Target, an Immunity protein 30 domain-containing protein from Bacillales: MEEWDYNELREYVCEVFTDSVDDGLNSLQAGGRCLYEFANVIEEGETERSVFYLSLLELQLKNGMISSRVYDVAKNIIDNFAVEQYASELNSEEILDLMELVNLLKNNILKIEACIIGE

Starting minibinder, 66 residues: MSEEEFKEALREILEELRRGEAEDYLEDIRRQFRKFAREFKRIPSEALRLLVEAYQAYSDFVESLQ

Backbone model:
């Protein structure tokens, strides 16, 4: 079982999402493929889970369609964000990267909520 | 750099941001955060709290200019 560093995980999530969209899947379907592909990673630890969901929320926002499932999980992570929970697993630059991602999503929360696809 | 030098630099950035004196220096401040992160690979808990506070002040200030 291999552990991912911050940059590797974000790059792979982006790759799977982008490849899925290039294959003709919409943002919700691409998100579903990511959830399937990274299911084991999500269960390995809170840091991996947080980086995955925040990365996926950003990708879906950029694509313009956000699943309510991804939003609900990522919103909870953002609302309860405390950098101390990640400091033992991330170096200083990764901590800044994570804080930057969280602040980006927080500052765009109204746009995010407008992109949620109701069922 | 030492932990105390790192913390003092962060306090200076935080004070500048809180006084509203940072508008012309925002890009320099952003670069300084990254420089500190590369130089101070592991952040002690006290310095971490100060980094978080300074970065949040920076982010809030940038947002207020939009």
């Amino acid at each position: 079982m291999e552990e991912w560093d911050y940059n590797e995980l974000r790059e792979y999530v982006c790759e799977v999402f982008t490849d899925s969209v290039d294959d003709g899947l919409n943002s919700l379907q691409a998100g579903g493929r990511c959830l399937y592909e990274f299911a084991n990673v999500i269960e390995e630890g809170e840091t991996e889970r947080s980086v995955f969901y925040l990365s996926l929320l950003e990708l879906q926002l950029k694509n313009g369609m956000i699943s309510s499932r991804v939003y609900d999980v990522a919103k909870n992570i953002i609302d309860n964000f405390a950098v101390e929970q990640y400091a033992s697993e991330l170096n200083s630059e990764e901590i800044l990267d994570l804080m930057e991602l969280v602040n980006l999503l927080k500052n765009n929360i109204l746009k995010i909520e407008a992109c949620i696809i109701g069922e | 750099m030492s932990e105390e030098e790192f913390k003092e630099a962060l306090r200076e950035i935080l004070e500048e941001l809180r006084r509203g004196e940072a508008e012309d220096y925002l890009e320099d401040i952003r670069r300084q955060f990254r420089k500190f992160a590369r130089e101070f690979k592991r952040i002690p808990s006290e310095a971490l709290r100060l980094l978080v506070e300074a970065y949040q002040a920076y982010s809030d200030f940038v947002e207020s200019l939009q």

The site is a mostly helical stretch of the target from Val83 to Asn107. It combines hydrophobic side chains (Val83, Ile95, Leu96, Met99) with an acidic group (Glu93, Asp97, Glu100). In the starting design, binder helix 2 faces Leu96 and the acidic residues, the following loop hydrogen-bonds to target Ser92, and helix 3 runs across target Val83 and Met99 toward Asn107.

All structures and binding effects are computational predictions, with no experimental measurement behind them. Each variant makes one change to the reference, the best binder so far, and is compared with it.

V52I, in helix 3, ranks worse than the starting design. Binder Val52 rests against target Val83 and Met99, and isoleucine keeps these contacts while also reaching Glu84. Elsewhere, binder Ala37 loses contact with target Leu96, suggesting that the extra methyl group disturbs how the helices sit. Valine stays.

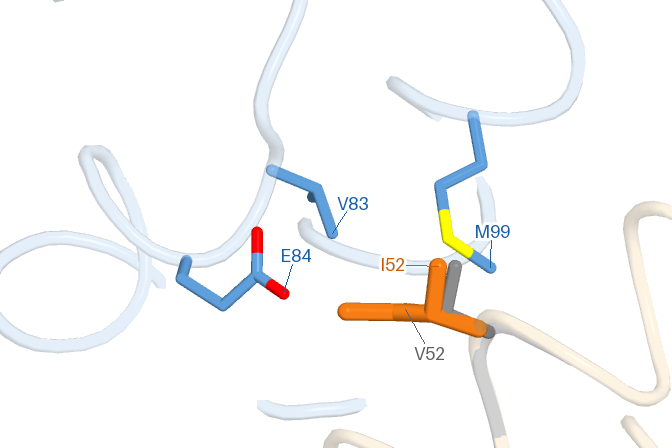
V52I with target Val83, Glu84 and Met99, showing the old side chain in gray, the new one in orange and target residues in blue. The close-ups each come from a single predicted structure, whose polar contacts are dashed; a bond that most other predictions lack is treated as absent in the text.

E63Q, farther along helix 3, scores level with the reference and is not adopted. Glutamate lies against target Asn107, and the neutral amide of glutamine adds a hydrogen bond to it. That bond may merely replace one with water.

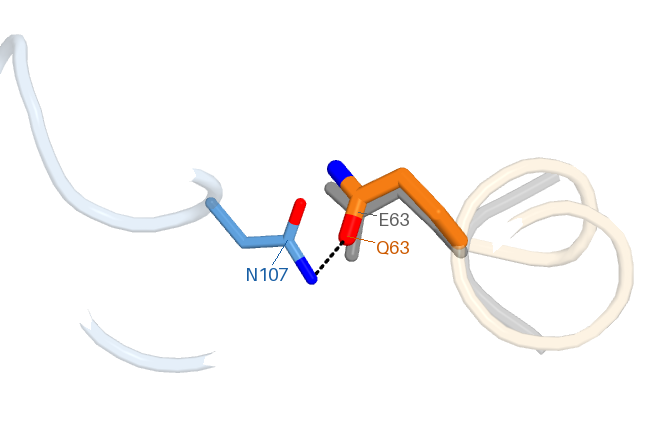
E63Q beside target Asn107.

F40Y, in the loop, leaves the ranking essentially unchanged. Either residue hydrogen-bonds to target Ser92 through its backbone, and the added hydroxyl finds no partner on the target. The reference keeps phenylalanine.

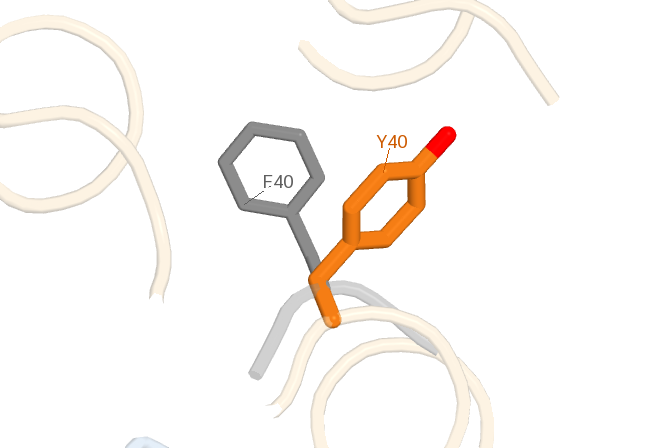
F40Y, with no target residue near enough to be drawn.

K41P, at the next loop position, comes out ahead in the prediction and becomes the reference. Proline preserves the backbone hydrogen bonds that lysine makes with target Ser92. In helix 3, binder Leu48 now meets target Ile95, and binder Gln56 hydrogen-bonds to target Asn103. Because its ring restricts the backbone, proline may hold the loop in a shape that suits the site.

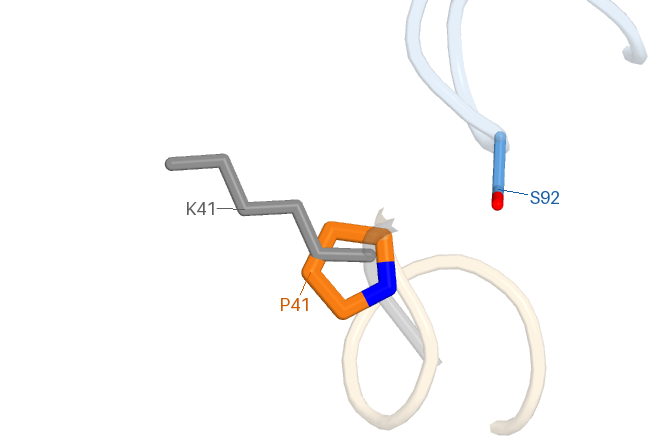
K41P next to target Ser92.

With R34K, in helix 2, predicted binding is weaker. Binder Arg34 lies across target Leu96 and forms salt bridges with Asp97 and Glu100, whereas lysine retains only the bridge to Asp97. Positive charge alone apparently cannot replace the reach and broad guanidinium group of arginine, which is kept.

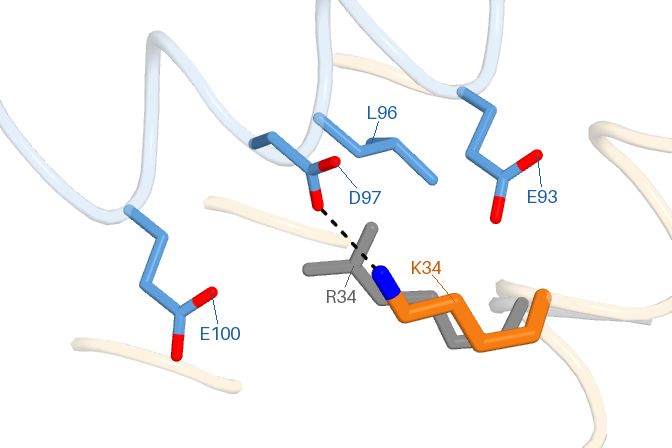
R34K among target Glu93, Leu96, Asp97 and Glu100.

L51A, in helix 3, scores below the reference and is dropped. Leucine makes hydrophobic contact with target Leu96, while alanine has no lasting contact with the target. The binder also loses the contact of Leu48 with target Ile95 and the bond from Gln56 to target Asn103, so the bulk of leucine probably helps position the helix.

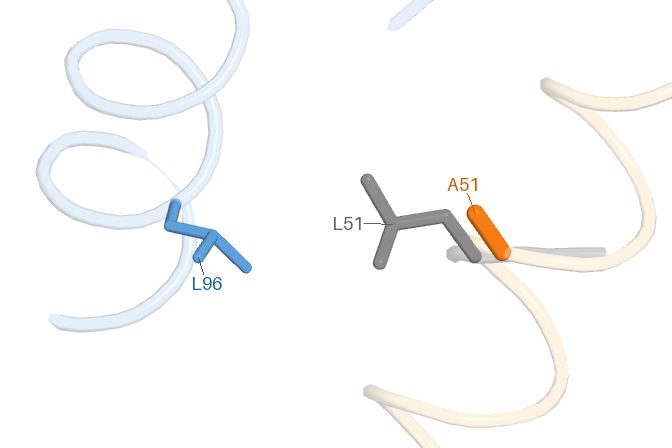
L51A opposite target Leu96.

A37R, in helix 2, is far less likely to bind, by the model. Alanine fits closely against target Ser92, Glu93 and Leu96, but with arginine the binder cannot be placed reliably. The likely cause is a lack of room for a long side chain, despite the acidic residues nearby. Alanine remains.

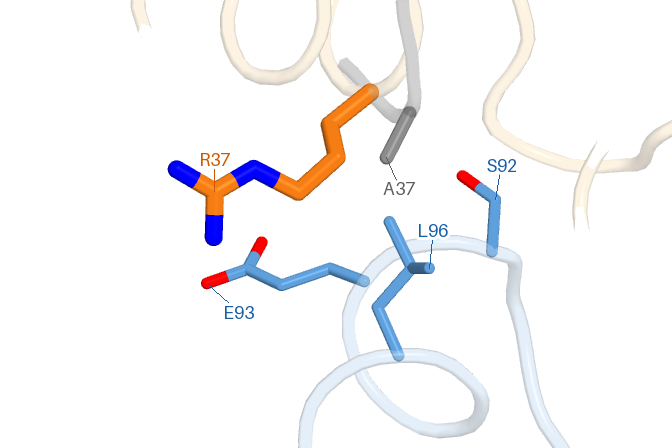
A37R with target Ser92, Glu93 and Leu96.

F33W, also in helix 2, comes out behind and is discarded. Phenylalanine only grazes target Leu96, whereas tryptophan presses against Leu96 and Ser92 and hydrogen-bonds to the Ser92 backbone. The binder shifts: its Arg30 settles against target Leu96 and Glu100, and its Arg34 gives up target Leu96, Asp97 and Glu100 for a salt bridge with Glu93. The larger ring seems to displace interactions worth more than those it adds.

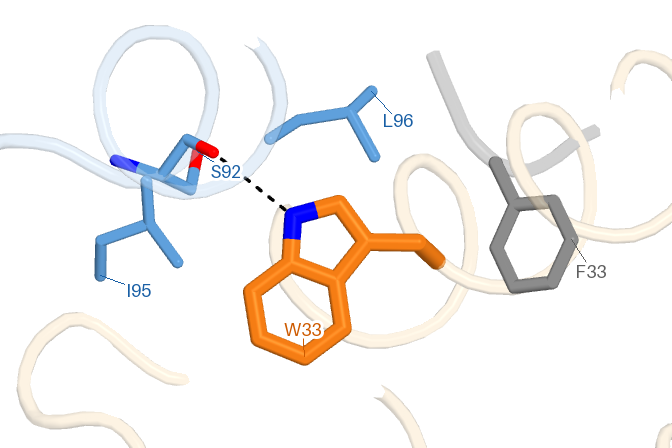
F33W near target Ser92, Ile95 and Leu96.

R34Y ranks about even with the reference, so arginine stays. Tyrosine forfeits the salt bridges but still covers target Leu96, leans on Glu93 and hydrogen-bonds to Asp97. A large, flat side chain with a polar tip thus appears able to compensate for the missing charge.

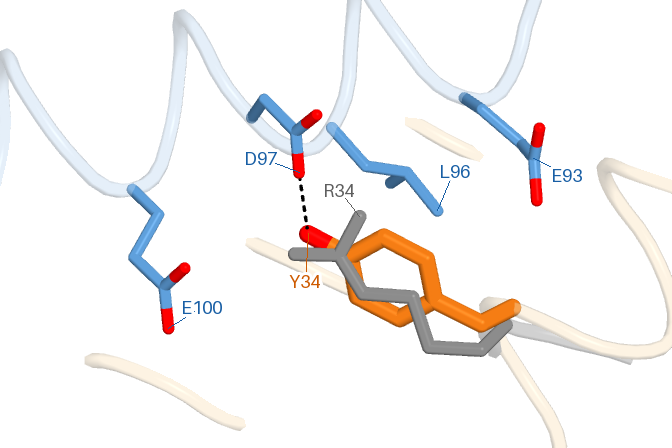
R34Y facing target Glu93, Leu96, Asp97 and Glu100.

R34N gives weaker predicted binding and is not retained. Asparagine keeps none of arginine's target contacts steadily, presumably because it is too short. Binder Arg30 picks up target Leu96 and Asp97, and binder Phe33 meets target Ser92. However, binder Ala37 parts from target Ser92 and Glu93, and binder Arg38 no longer fits closely against Glu93.

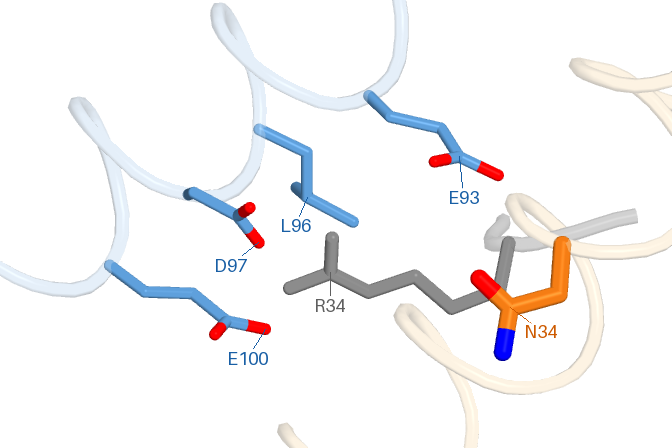
R34N with target Glu93, Leu96, Asp97 and Glu100.

F33L scores above the reference and is carried forward. Like phenylalanine, leucine makes only glancing contact with target Leu96. The gain appears elsewhere, in a hydrogen bond from binder Tyr55 to target Glu100. Taken with the tryptophan variant, this suggests that less bulk here lets neighboring residues settle onto the target.

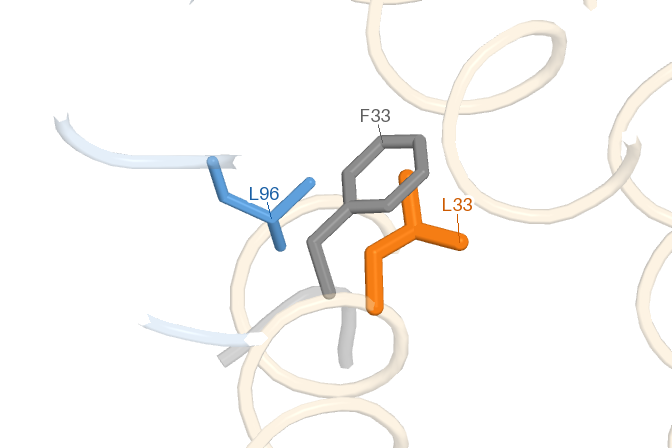
F33L alongside target Leu96.

I43P, in the loop, is more likely to bind, by the model, and joins the reference. Neither residue does more than brush target Ser92, but the adjacent binder Arg42 gains a hydrogen bond to the backbone of target Ser88. As at position 41, the benefit plausibly comes from loop shape.

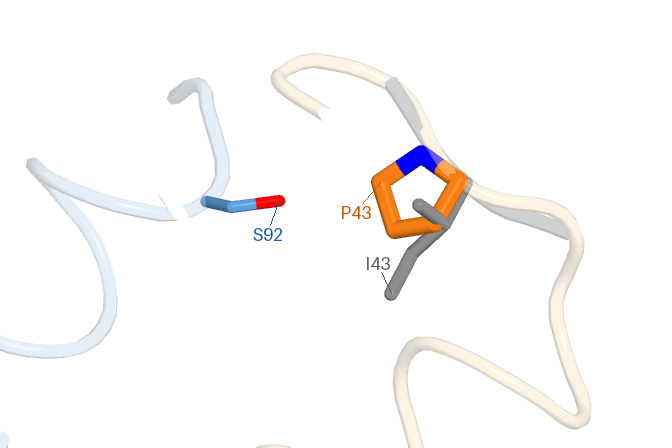
I43P near target Ser92.

V52L ranks far worse, and valine is again retained. Leucine keeps the contacts with target Val83 and Met99 and adds Ile95, so the contacts alone do not explain the drop. Since isoleucine also falls behind, the space may be best suited to a side chain of valine's size.

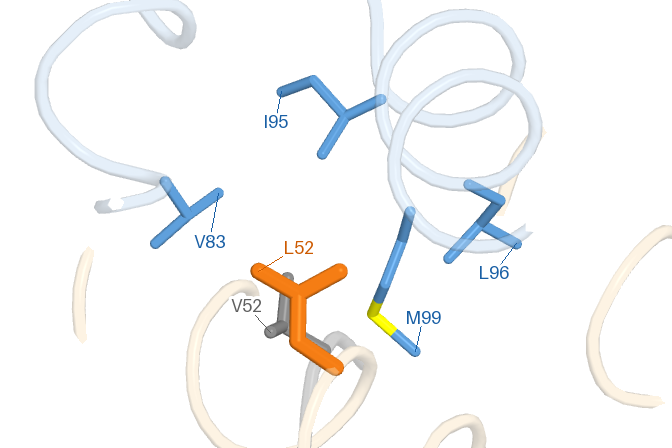
V52L amid target Val83, Ile95, Leu96 and Met99.

With R30K, in helix 2, predicted binding is about the same. Arginine forms a salt bridge with target Glu100 in the reference, while lysine scarcely reaches it, implying that this bridge contributes little. The change is not kept.

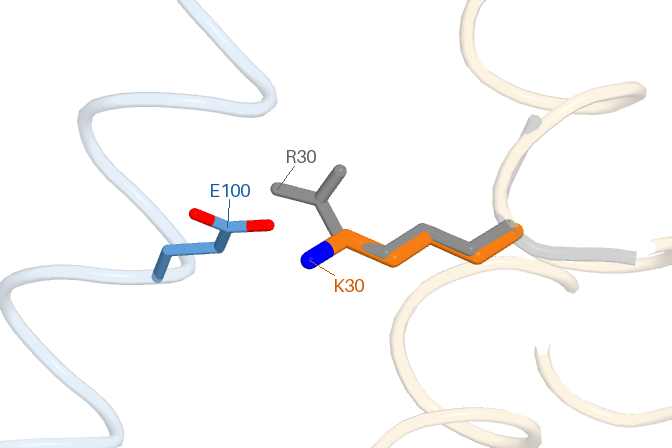
R30K beside target Glu100.

L48F, in helix 3, gives stronger predicted binding and becomes the reference. Leucine contacts only target Ile95, whereas phenylalanine spans Val83, Ala87 and Ile95. The aromatic ring probably covers this hydrophobic patch more completely.

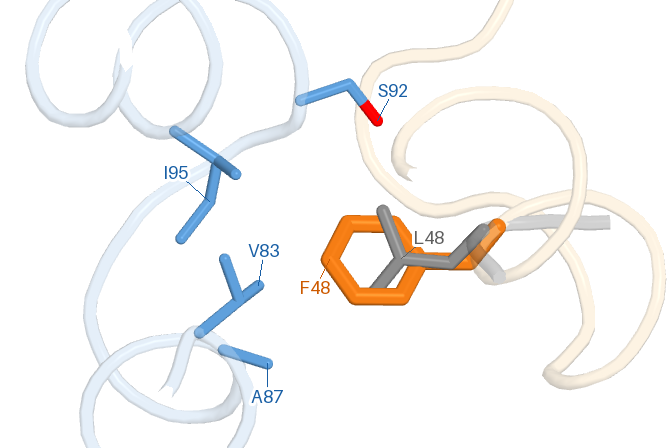
L48F with target Val83, Ala87, Ser92 and Ile95.

R34K, repeated on the updated reference, comes out behind and is set aside. Here lysine keeps the contact with target Leu96 and the salt bridges with Asp97 and Glu100, but lacks arginine's hydrogen bond to the Glu93 backbone. Across the variants at this position, a long side chain ending in a flat, hydrogen-bonding group seems to matter more than charge.

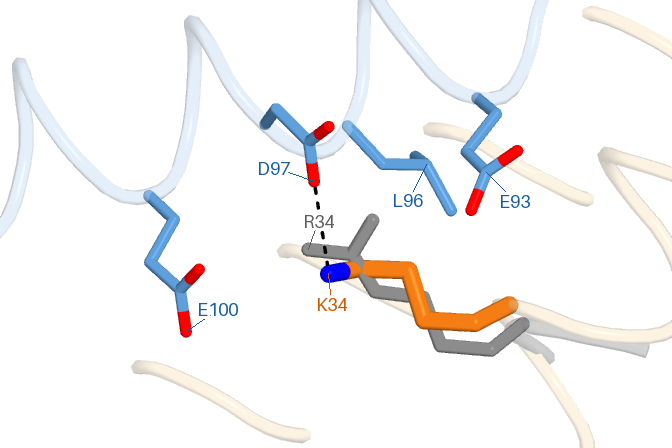
R34K on the updated reference, with target Glu93, Leu96, Asp97 and Glu100.

The best design overall, F33L/K41P/I43P/L48F, ranks far better than the start, and its interface is predicted with confidence.

Final sequence: MSEEEFKEALREILEELRRGEAEDYLEDIRRQLRKFAREFPRPPSEAFRLLVEAYQAYSDFVESLQ

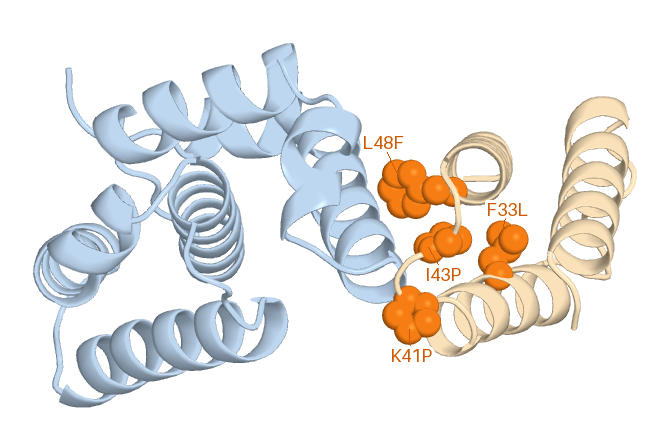
The whole final complex, with the target in pale blue, the binder in pale orange and side chains that differ from the start as orange spheres.

Against this target, the predictions favor a binder that meets the acidic residues with helix 2, Ser92 with loop backbone, and the hydrophobic surface with helix 3. In helix 2, binder position 34 needs a long side chain that covers target Leu96 and bonds to Asp97, with arginine and tyrosine faring about equally. Position 37 favors a small alanine, and position 33 leucine over the larger aromatics. In the loop, prolines at 41 and 43 are preferred, with the backbone of residues 40 and 41 engaging target Ser92.

In helix 3, the predictions favor binder Phe48 over target Val83, Ala87 and Ile95, a supporting leucine at 51, and a compact valine at 52 against target Val83 and Met99. Binder Tyr55, Gln56 and Glu63 add hydrogen bonds to target Glu100, Asn103 and Asn107, respectively, although positions 55 and 56 are untested. The changes to avoid are arginine at 37 and leucine at 52 above all, followed by isoleucine at 52, tryptophan at 33, lysine or asparagine at 34, and alanine at 51.